# Design review: an antibody Fv against a MarR/EmrR family regulator

Target, a bacterial MarR/EmrR family transcriptional regulator: MTGAAFDEVIHAPNRLQICSMLAAVDSMEFSVVREALGVSDSVLSKHVKVLQEAQYASVTKVRRRAWLALTPTGRKALAGHIGELRRIVKQAEADR
Starting binder, an antibody Fv with heavy and light chains: VH: EVQLQQSGAELVRPGALVKLSCKASGFTDALDIIHWVKQRPEQGLELIGWILMFLGTTIYDPKFQDKASITADTSSNTAYLQLSSLTSEDTAVYYCARSLGAVMDYWGQGTTLTVSS VL: DIKMTQSPSSMSASLGESVTITCKASRDVGIYLSWYQQKPWKSPKTLIYYANKLMDGVPSRFSGSGSGQDYSLTISSLESDDTATYYCLQRKQFPITFGSGTKLELK

Co-folded model of the target and the binder:
């Protein structure tokens, strides 16, 4: 059984940033995430859809505003992925 | 043992720039997040923003977006808060606090910043 | 932004009494409510997370309750060491916001 969980859905540059931004709160408005990433609505929507299809993120619409959140599954997957990235970096540093 | 050690007190002039540090030790979790919190006696506690230590991903409260810059050095496990264009409104105690997921579970001792002409 | 309103802003109580501090959110914050204690000249300390879960090492005389928009911190059997300012914090929605604080003093 492997102890590491590299996750290709999360590892895409924009999706990694989205998941990381959502880690400290339950939800964040779509527009806040978009501005922080510096991308268009359509680019952000595409990445959010991929995260939704993986069951890592949810979208809630309240009063014409969209709110993004990581699901419990998404939070666990992010933690596993970051843990694997740390392992890879530690290995590379030890080999120097 | 988990510890957050912050840099010492600063006395600076208006218009200057300061960089405060928060060295984390004893943390081994992949999702360590460091928050920076400002406290003035009459204003209570205000979140400035936070950084996911390993990746360097940051988020700022809009009130601080043009004032603050948060960075991290993963090799020394240290987070930094840089404050620019200092005014008397920036005189405060600044705390770093670690969270793992939902919970701020460890706080640094605070750094006093005094902005005086 | 979700506004967190604490009541009272200050209070006095005697050793051994029970006190209750309240925190009202301008919107539903669910379980994403925490309580912090800050003793004079000290950094904050986390007491309660997820509205009612005690942090390790926090005495059981501290308890949190509430849901939706209305939350309370109760300190039973007040001790002199409980002199502090107490803050609530919500992390339901970004930006994360604190309550204005409740200063508790012993008579």

## The site

Proteins of this family are DNA-binding regulators of bacterial genes. Every structure and every verdict on binding below was computed; nothing was measured at the bench, so whether any of these designs binds is unknown.

Binder residues carry the prefix H: or L:, and residues without a prefix belong to the target. Numbering runs sequentially along each chain, not by an antibody scheme.

The modelled site was mostly helical and largely nonpolar. A23 and A24 lay near its middle, with L78, A79, I82 and L85 along one side and R86 as a positive charge at the edge. S20, Q17 and M21 offered a more polar strip, and V25, D26, S27 and M28 formed a loop. The heavy chain covered the helices through CDR-H1 and CDR-H2. The light chain held the loop, with L:K92 in a salt bridge to D26 and L:F94 against V25, M28 and V32.

## The alanine floor and the CDR-H2 loop

The first candidate carried H:I33→F and H:L52→F. H:I33 sat against A23 and A24, and H:L52 against S20. Judged against the baseline, the double variant's predicted hold on the target was firmer, and both mutations were carried forward. H:F33 kept the two alanines, while H:F52 touched S20 and added I82. The larger nonpolar surface at position 33 may have contributed, but the pair was not separated.

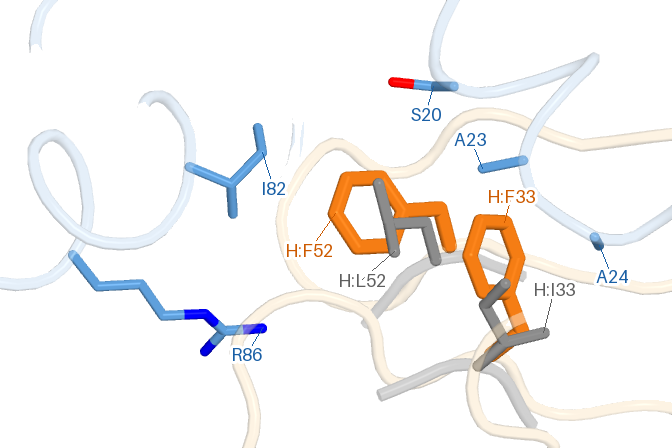
H:I33→F and H:L52→F near S20, A23, A24, I82 and R86, with old side chains in gray, new ones in orange and target residues in blue. These views use one predicted model apiece and draw its polar contacts as dashes; the text goes by what most predictions agree on, which may be fewer bonds.

The next candidate combined H:W50→M and H:L55→H. H:W50 covered A24, V25 and M28; H:L55 rested on L16. Scored against the target, the variant showed a large predicted loss in affinity, and the baseline stood. H:M50 reached only A24. H:H55 kept L16 and gained a hydrogen bond to S20, but H:T57 lost its contacts with Q17 and S20. Methionine lacks tryptophan's broad aromatic surface, which probably left nonpolar target surface less well covered.

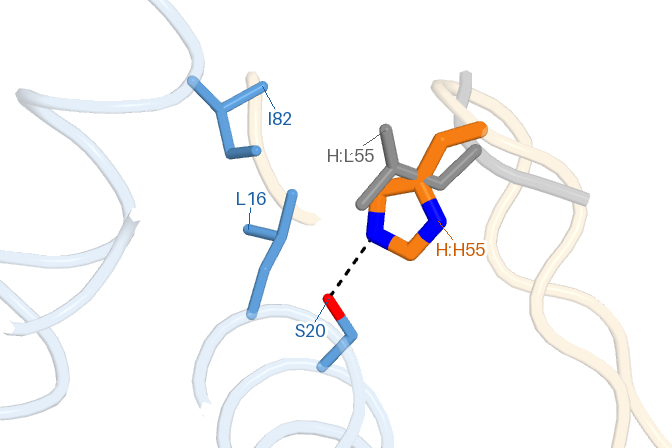
H:L55→H near L16, S20 and I82.

Another candidate paired H:L55→F with L:Y32→R. H:L55 touched L16, while L:Y32 packed against D26 and hydrogen-bonded to it. For binding to the target, the combination was predicted to be strongly detrimental, so neither mutation was kept. Yet H:F55 touched L16, I82 and L85, and L:R32 formed a salt bridge with D26. The contacts look richer, and they do not explain the loss.

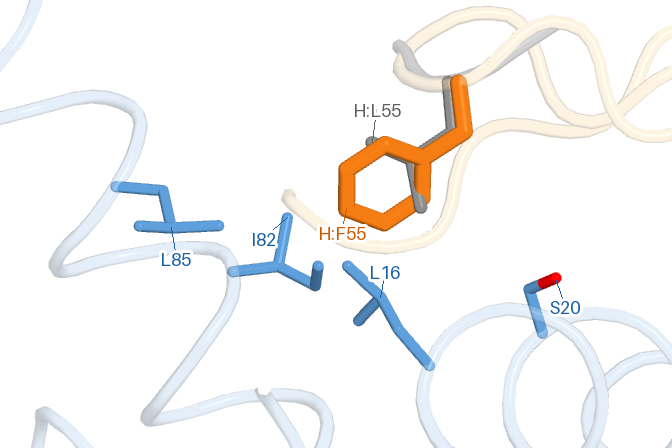
H:L55→F near L16, S20, I82 and L85.

## The ridge from L78 to R86

The candidate with H:A30→D and L:Q93→Y worked at two edges of the site. H:A30 packed against I82 and its backbone hydrogen-bonded to R86; L:Q93 lay on W67. With these mutations, the binder was predicted to bind about as strongly as before, and the baseline was retained. H:D30 kept the backbone bond and added a salt bridge to R86, but lost I82. L:Y93 still covered W67. The added charge pairing may have been offset by the lost nonpolar contact.

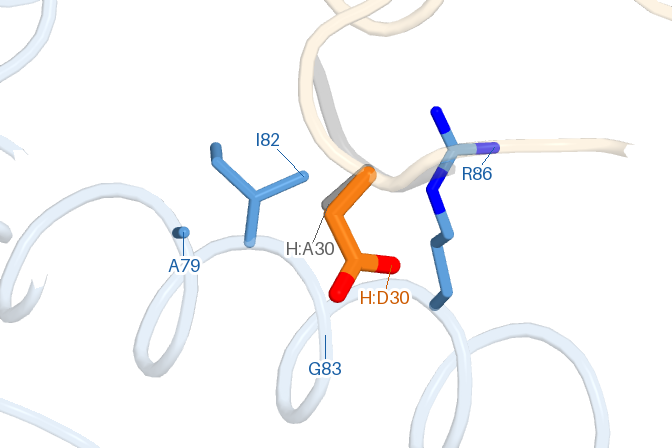
H:A30→D near A79, I82, G83 and R86.

H:L31→P and H:F54→Y came next. H:L31 covered L78, A79 and I82, and H:F54 covered I82, L85 and R86. Following these mutations, the binder was expected to bind the target much less tightly, and both were dropped. H:P31 made no lasting contact with the target. H:Y54 kept I82 and hydrogen-bonded to R86, and H:D32 formed a salt bridge with R86, but H:A30 lost both of its contacts. Proline's smaller side chain probably left the nonpolar ridge exposed.

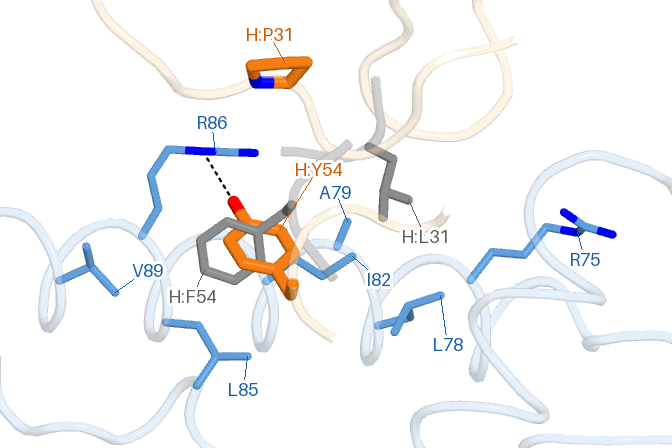
H:L31→P and H:F54→Y near R75, L78, A79, I82, L85, R86 and V89.

A further candidate tested H:A30→V with H:F33→L. H:A30 still joined I82 and R86, and H:F33 still lay on A23 and A24. Judged against the baseline, this variant's predicted hold was looser, and the baseline stayed in place. H:V30 spread over A79, I82, G83 and R86 but gave up the backbone hydrogen bond to R86. H:L33 touched only A24. Leucine's loss of aromatic surface is a plausible contributor, though the two changes were made together.

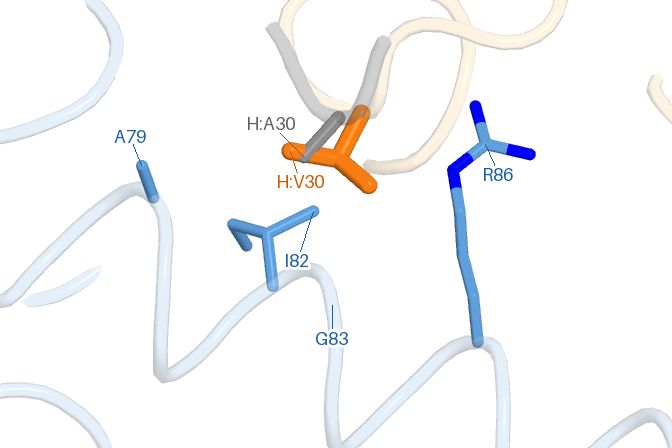
H:A30→V near A79, I82, G83 and R86.

The candidate with H:F52→H and H:F54→Y put more polar groups into CDR-H2. H:F52 touched S20 and I82; H:F54 touched I82, L85 and R86. Scored against the target, it showed no clear predicted change in affinity, and neither mutation was adopted. H:H52 kept I82 but lost S20. H:Y54 packed against L85 and R86, and its side chain hydrogen-bonded to the backbone of L85. That new polar contact may have made up for the lost nonpolar ones.

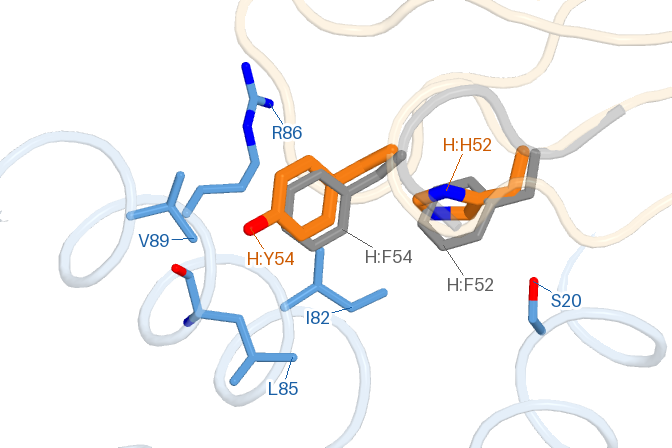
H:F52→H and H:F54→Y near S20, I82, L85, R86 and V89.

H:L31→M and H:W50→R were then tried together. H:L31 covered L78, A79 and I82, and H:W50 covered A24, V25 and M28. For binding to the target, the pair was predicted to be detrimental, and the baseline remained. H:M31 kept all three contacts. H:R50 hydrogen-bonded through its side chain to the backbone of M21 and touched M21 and A24, but lost V25 and M28. A charged side chain is probably a poor replacement for tryptophan on nonpolar surface.

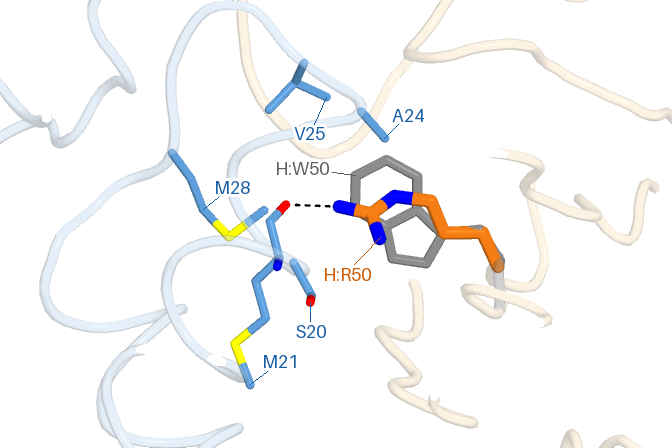
H:W50→R near S20, M21, A24, V25 and M28.

## The S20 edge and CDR-H3

One candidate carried H:F33→Y and L:I96→P. H:F33 lay on A23 and A24, while L:I96 only grazed V25. With these mutations, the binder was predicted to bind more strongly, and both became part of the baseline. The side chain of H:Y33 hydrogen-bonded to the backbone of S20 and kept both alanines; L:P96 had no lasting contact. The hydroxyl may have helped by adding a polar contact to an aromatic ring, but the light-chain change was not isolated.

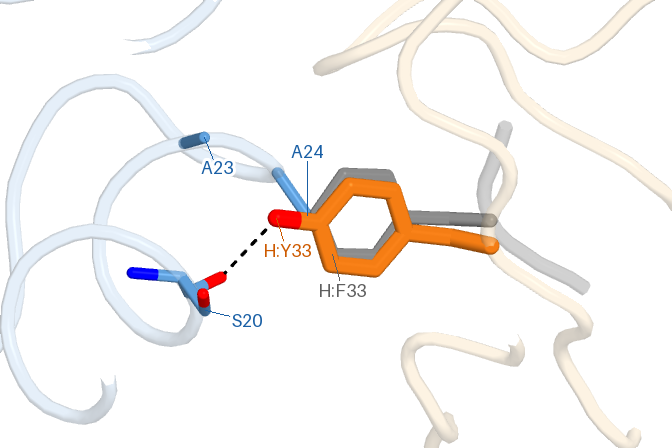
H:F33→Y near S20, A23 and A24.

H:L31→Y and H:T57→I followed. H:L31 now touched L78 and I82. H:T57 packed against Q17, S20 and M21 and hydrogen-bonded to Q17. Following these mutations, the binder was expected to bind the target less tightly, so neither was kept. H:Y31 touched the same two residues, and H:I57 the same three. The hydrogen bond to Q17 was gone, since isoleucine has no polar side-chain group, and that may account for part of the loss.

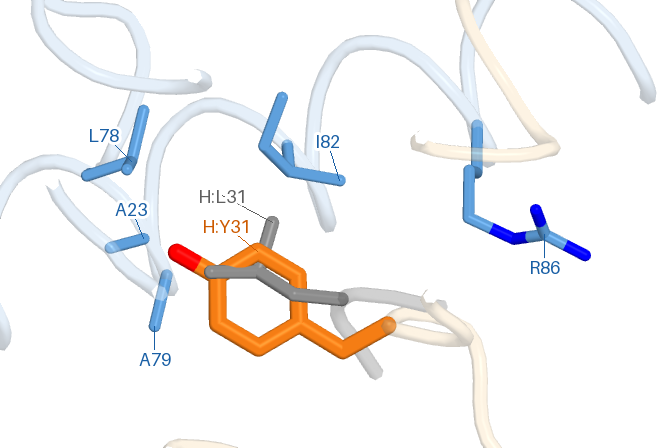
H:L31→Y near A23, L78, A79, I82 and R86.

The candidate with H:L100→D and H:M104→I changed CDR-H3, where neither old residue made steady contact with the target. Judged against the baseline, its predicted hold was firmer, and both mutations were carried forward. Neither new residue touched the target either. The contacts offer no explanation, and the pair was not separated.

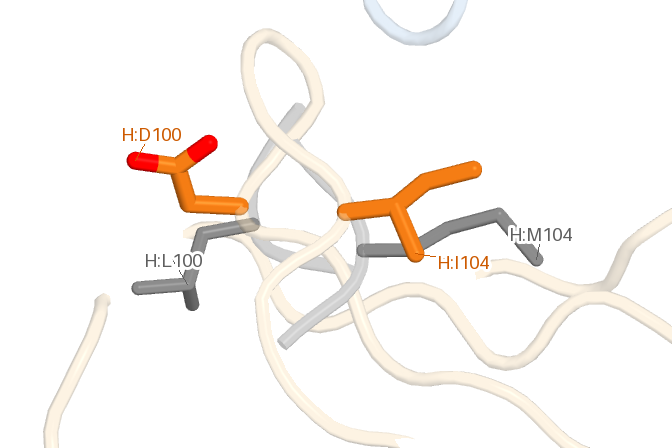
H:L100→D and H:M104→I in CDR-H3, with no target residue close enough to be drawn.

## The R86 contact and the outer positions

H:D32→Y was tried with L:A51→T. H:D32 formed a salt bridge with R86, and L:A51 touched nothing on the target. Scored against the target, the variant showed a large predicted loss in affinity, and the baseline was unchanged. Neither new residue made a steady contact. H:D29 picked up a salt bridge to R86, but H:A30 lost I82 and its bond to R86, and H:L31 lost L78. Tyrosine has no negative charge to pair with R86, a likely contributor.

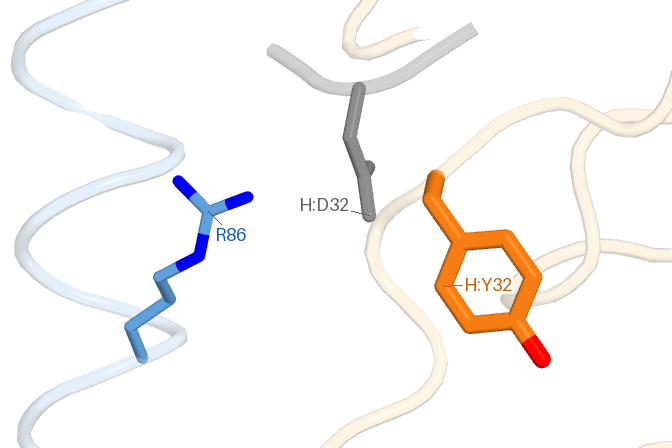
H:D32→Y near R86.

The candidate with H:I34→V and H:F52→L was milder in chemistry. H:I34 made no steady target contact, and H:F52 touched S20 and I82. For binding to the target, the pair was predicted to be about neutral, and the baseline was kept. H:V34 remained out of contact, and H:L52 only brushed S20. H:L55 gained I82, which may have covered for the smaller side chain at position 52.

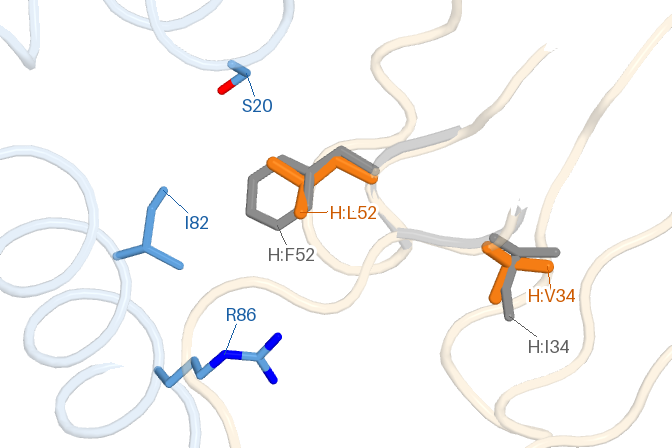
H:I34→V and H:F52→L near S20, I82 and R86.

H:Y33→F and L:P96→M revisited two earlier positions. H:Y33 held S20, A23 and A24, while L:P96 barely met V25. With these mutations, the binder was predicted to bind about as strongly as the baseline, which was retained. H:F33 kept the alanines but lost S20 and its hydrogen bond; L:M96 packed against V25. The added nonpolar contact may have balanced the lost polar one.

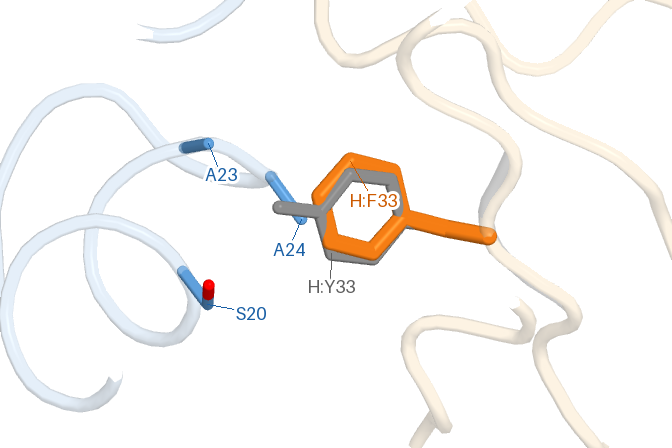
H:Y33→F near S20, A23 and A24.

H:F52→N was paired with L:R27→Q. H:F52 touched S20 and I82, and L:R27 sat near R63, a residue of like charge. Following these mutations, the binder was expected to bind about as tightly as the baseline, and neither was adopted. H:N52 barely met S20, and L:Q27 had no steady contact. H:L55 gained I82 and H:T57 a hydrogen bond to S20, which may have offset what position 52 lost.

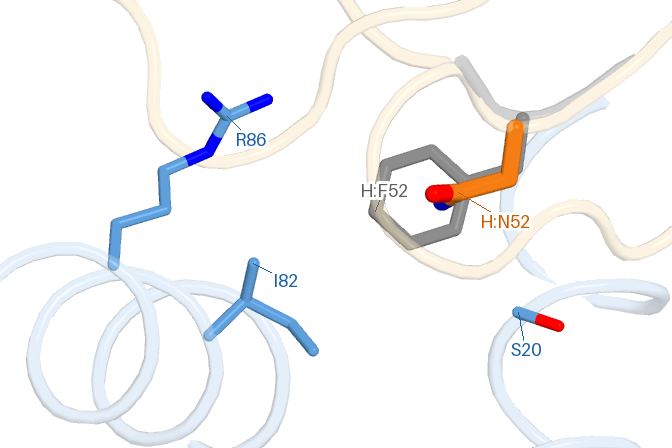
H:F52→N near S20, I82 and R86.

## What this target wants from a binder

The overall best was the candidate that introduced H:D100 and H:I104. It differed from the start by H:I33→Y, H:L52→F, H:L100→D, H:M104→I and L:I96→P, and was predicted to bind far more tightly.

Final binder: VH: EVQLQQSGAELVRPGALVKLSCKASGFTDALDYIHWVKQRPEQGLELIGWIFMFLGTTIYDPKFQDKASITADTSSNTAYLQLSSLTSEDTAVYYCARSDGAVIDYWGQGTTLTVSS VL: DIKMTQSPSSMSASLGESVTITCKASRDVGIYLSWYQQKPWKSPKTLIYYANKLMDGVPSRFSGSGSGQDYSLTISSLESDDTATYYCLQRKQFPPTFGSGTKLELK

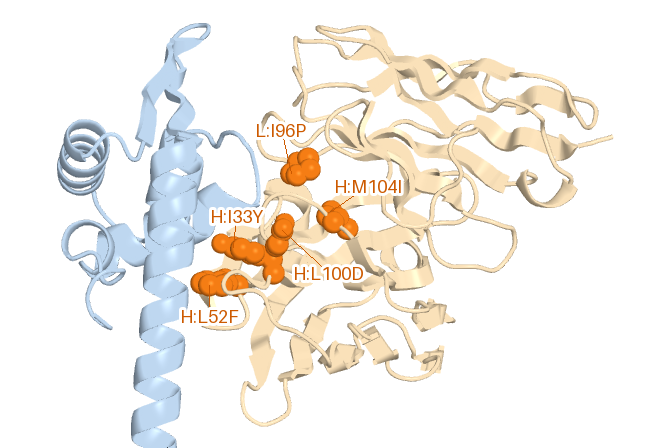
The whole final complex, with the target in pale blue, the binder in pale orange and the side chains that differ from the start as orange spheres.

The predictions favor a broad nonpolar surface over the helices, with polar groups at its edges. At H:33, an aromatic facing A23 and A24 is the best-supported choice; tyrosine and phenylalanine were not clearly distinguished. H:W50 is best left alone, since both methionine and arginine appeared in weaker pairs. H:L31 also looks worth keeping against L78, A79 and I82, as proline, methionine and tyrosine all came with losses, though never alone.

At the edges, the predictions favor an acidic H:D32 facing R86 and a hydrogen-bonding H:T57 near Q17, each with the doubt of a paired test. H:L55 is risky to change, because both replacements came in much weaker pairs. H:52 looks tolerant: histidine, leucine and asparagine each came in pairs that held level. H:F54 may accept tyrosine, which held level in one pair and fell in another that also lost H:L31.

On the light chain, L:K92 and L:F94 were never varied, so keeping their contacts with the D26 loop is a cautious default, not a tested rule. The CDR-H3 pair is worth keeping, but its benefit remains unexplained. Above all, the predictions warn against trading nonpolar coverage of the helices for an isolated new polar contact, and against judging a mutation by its number of contacts alone.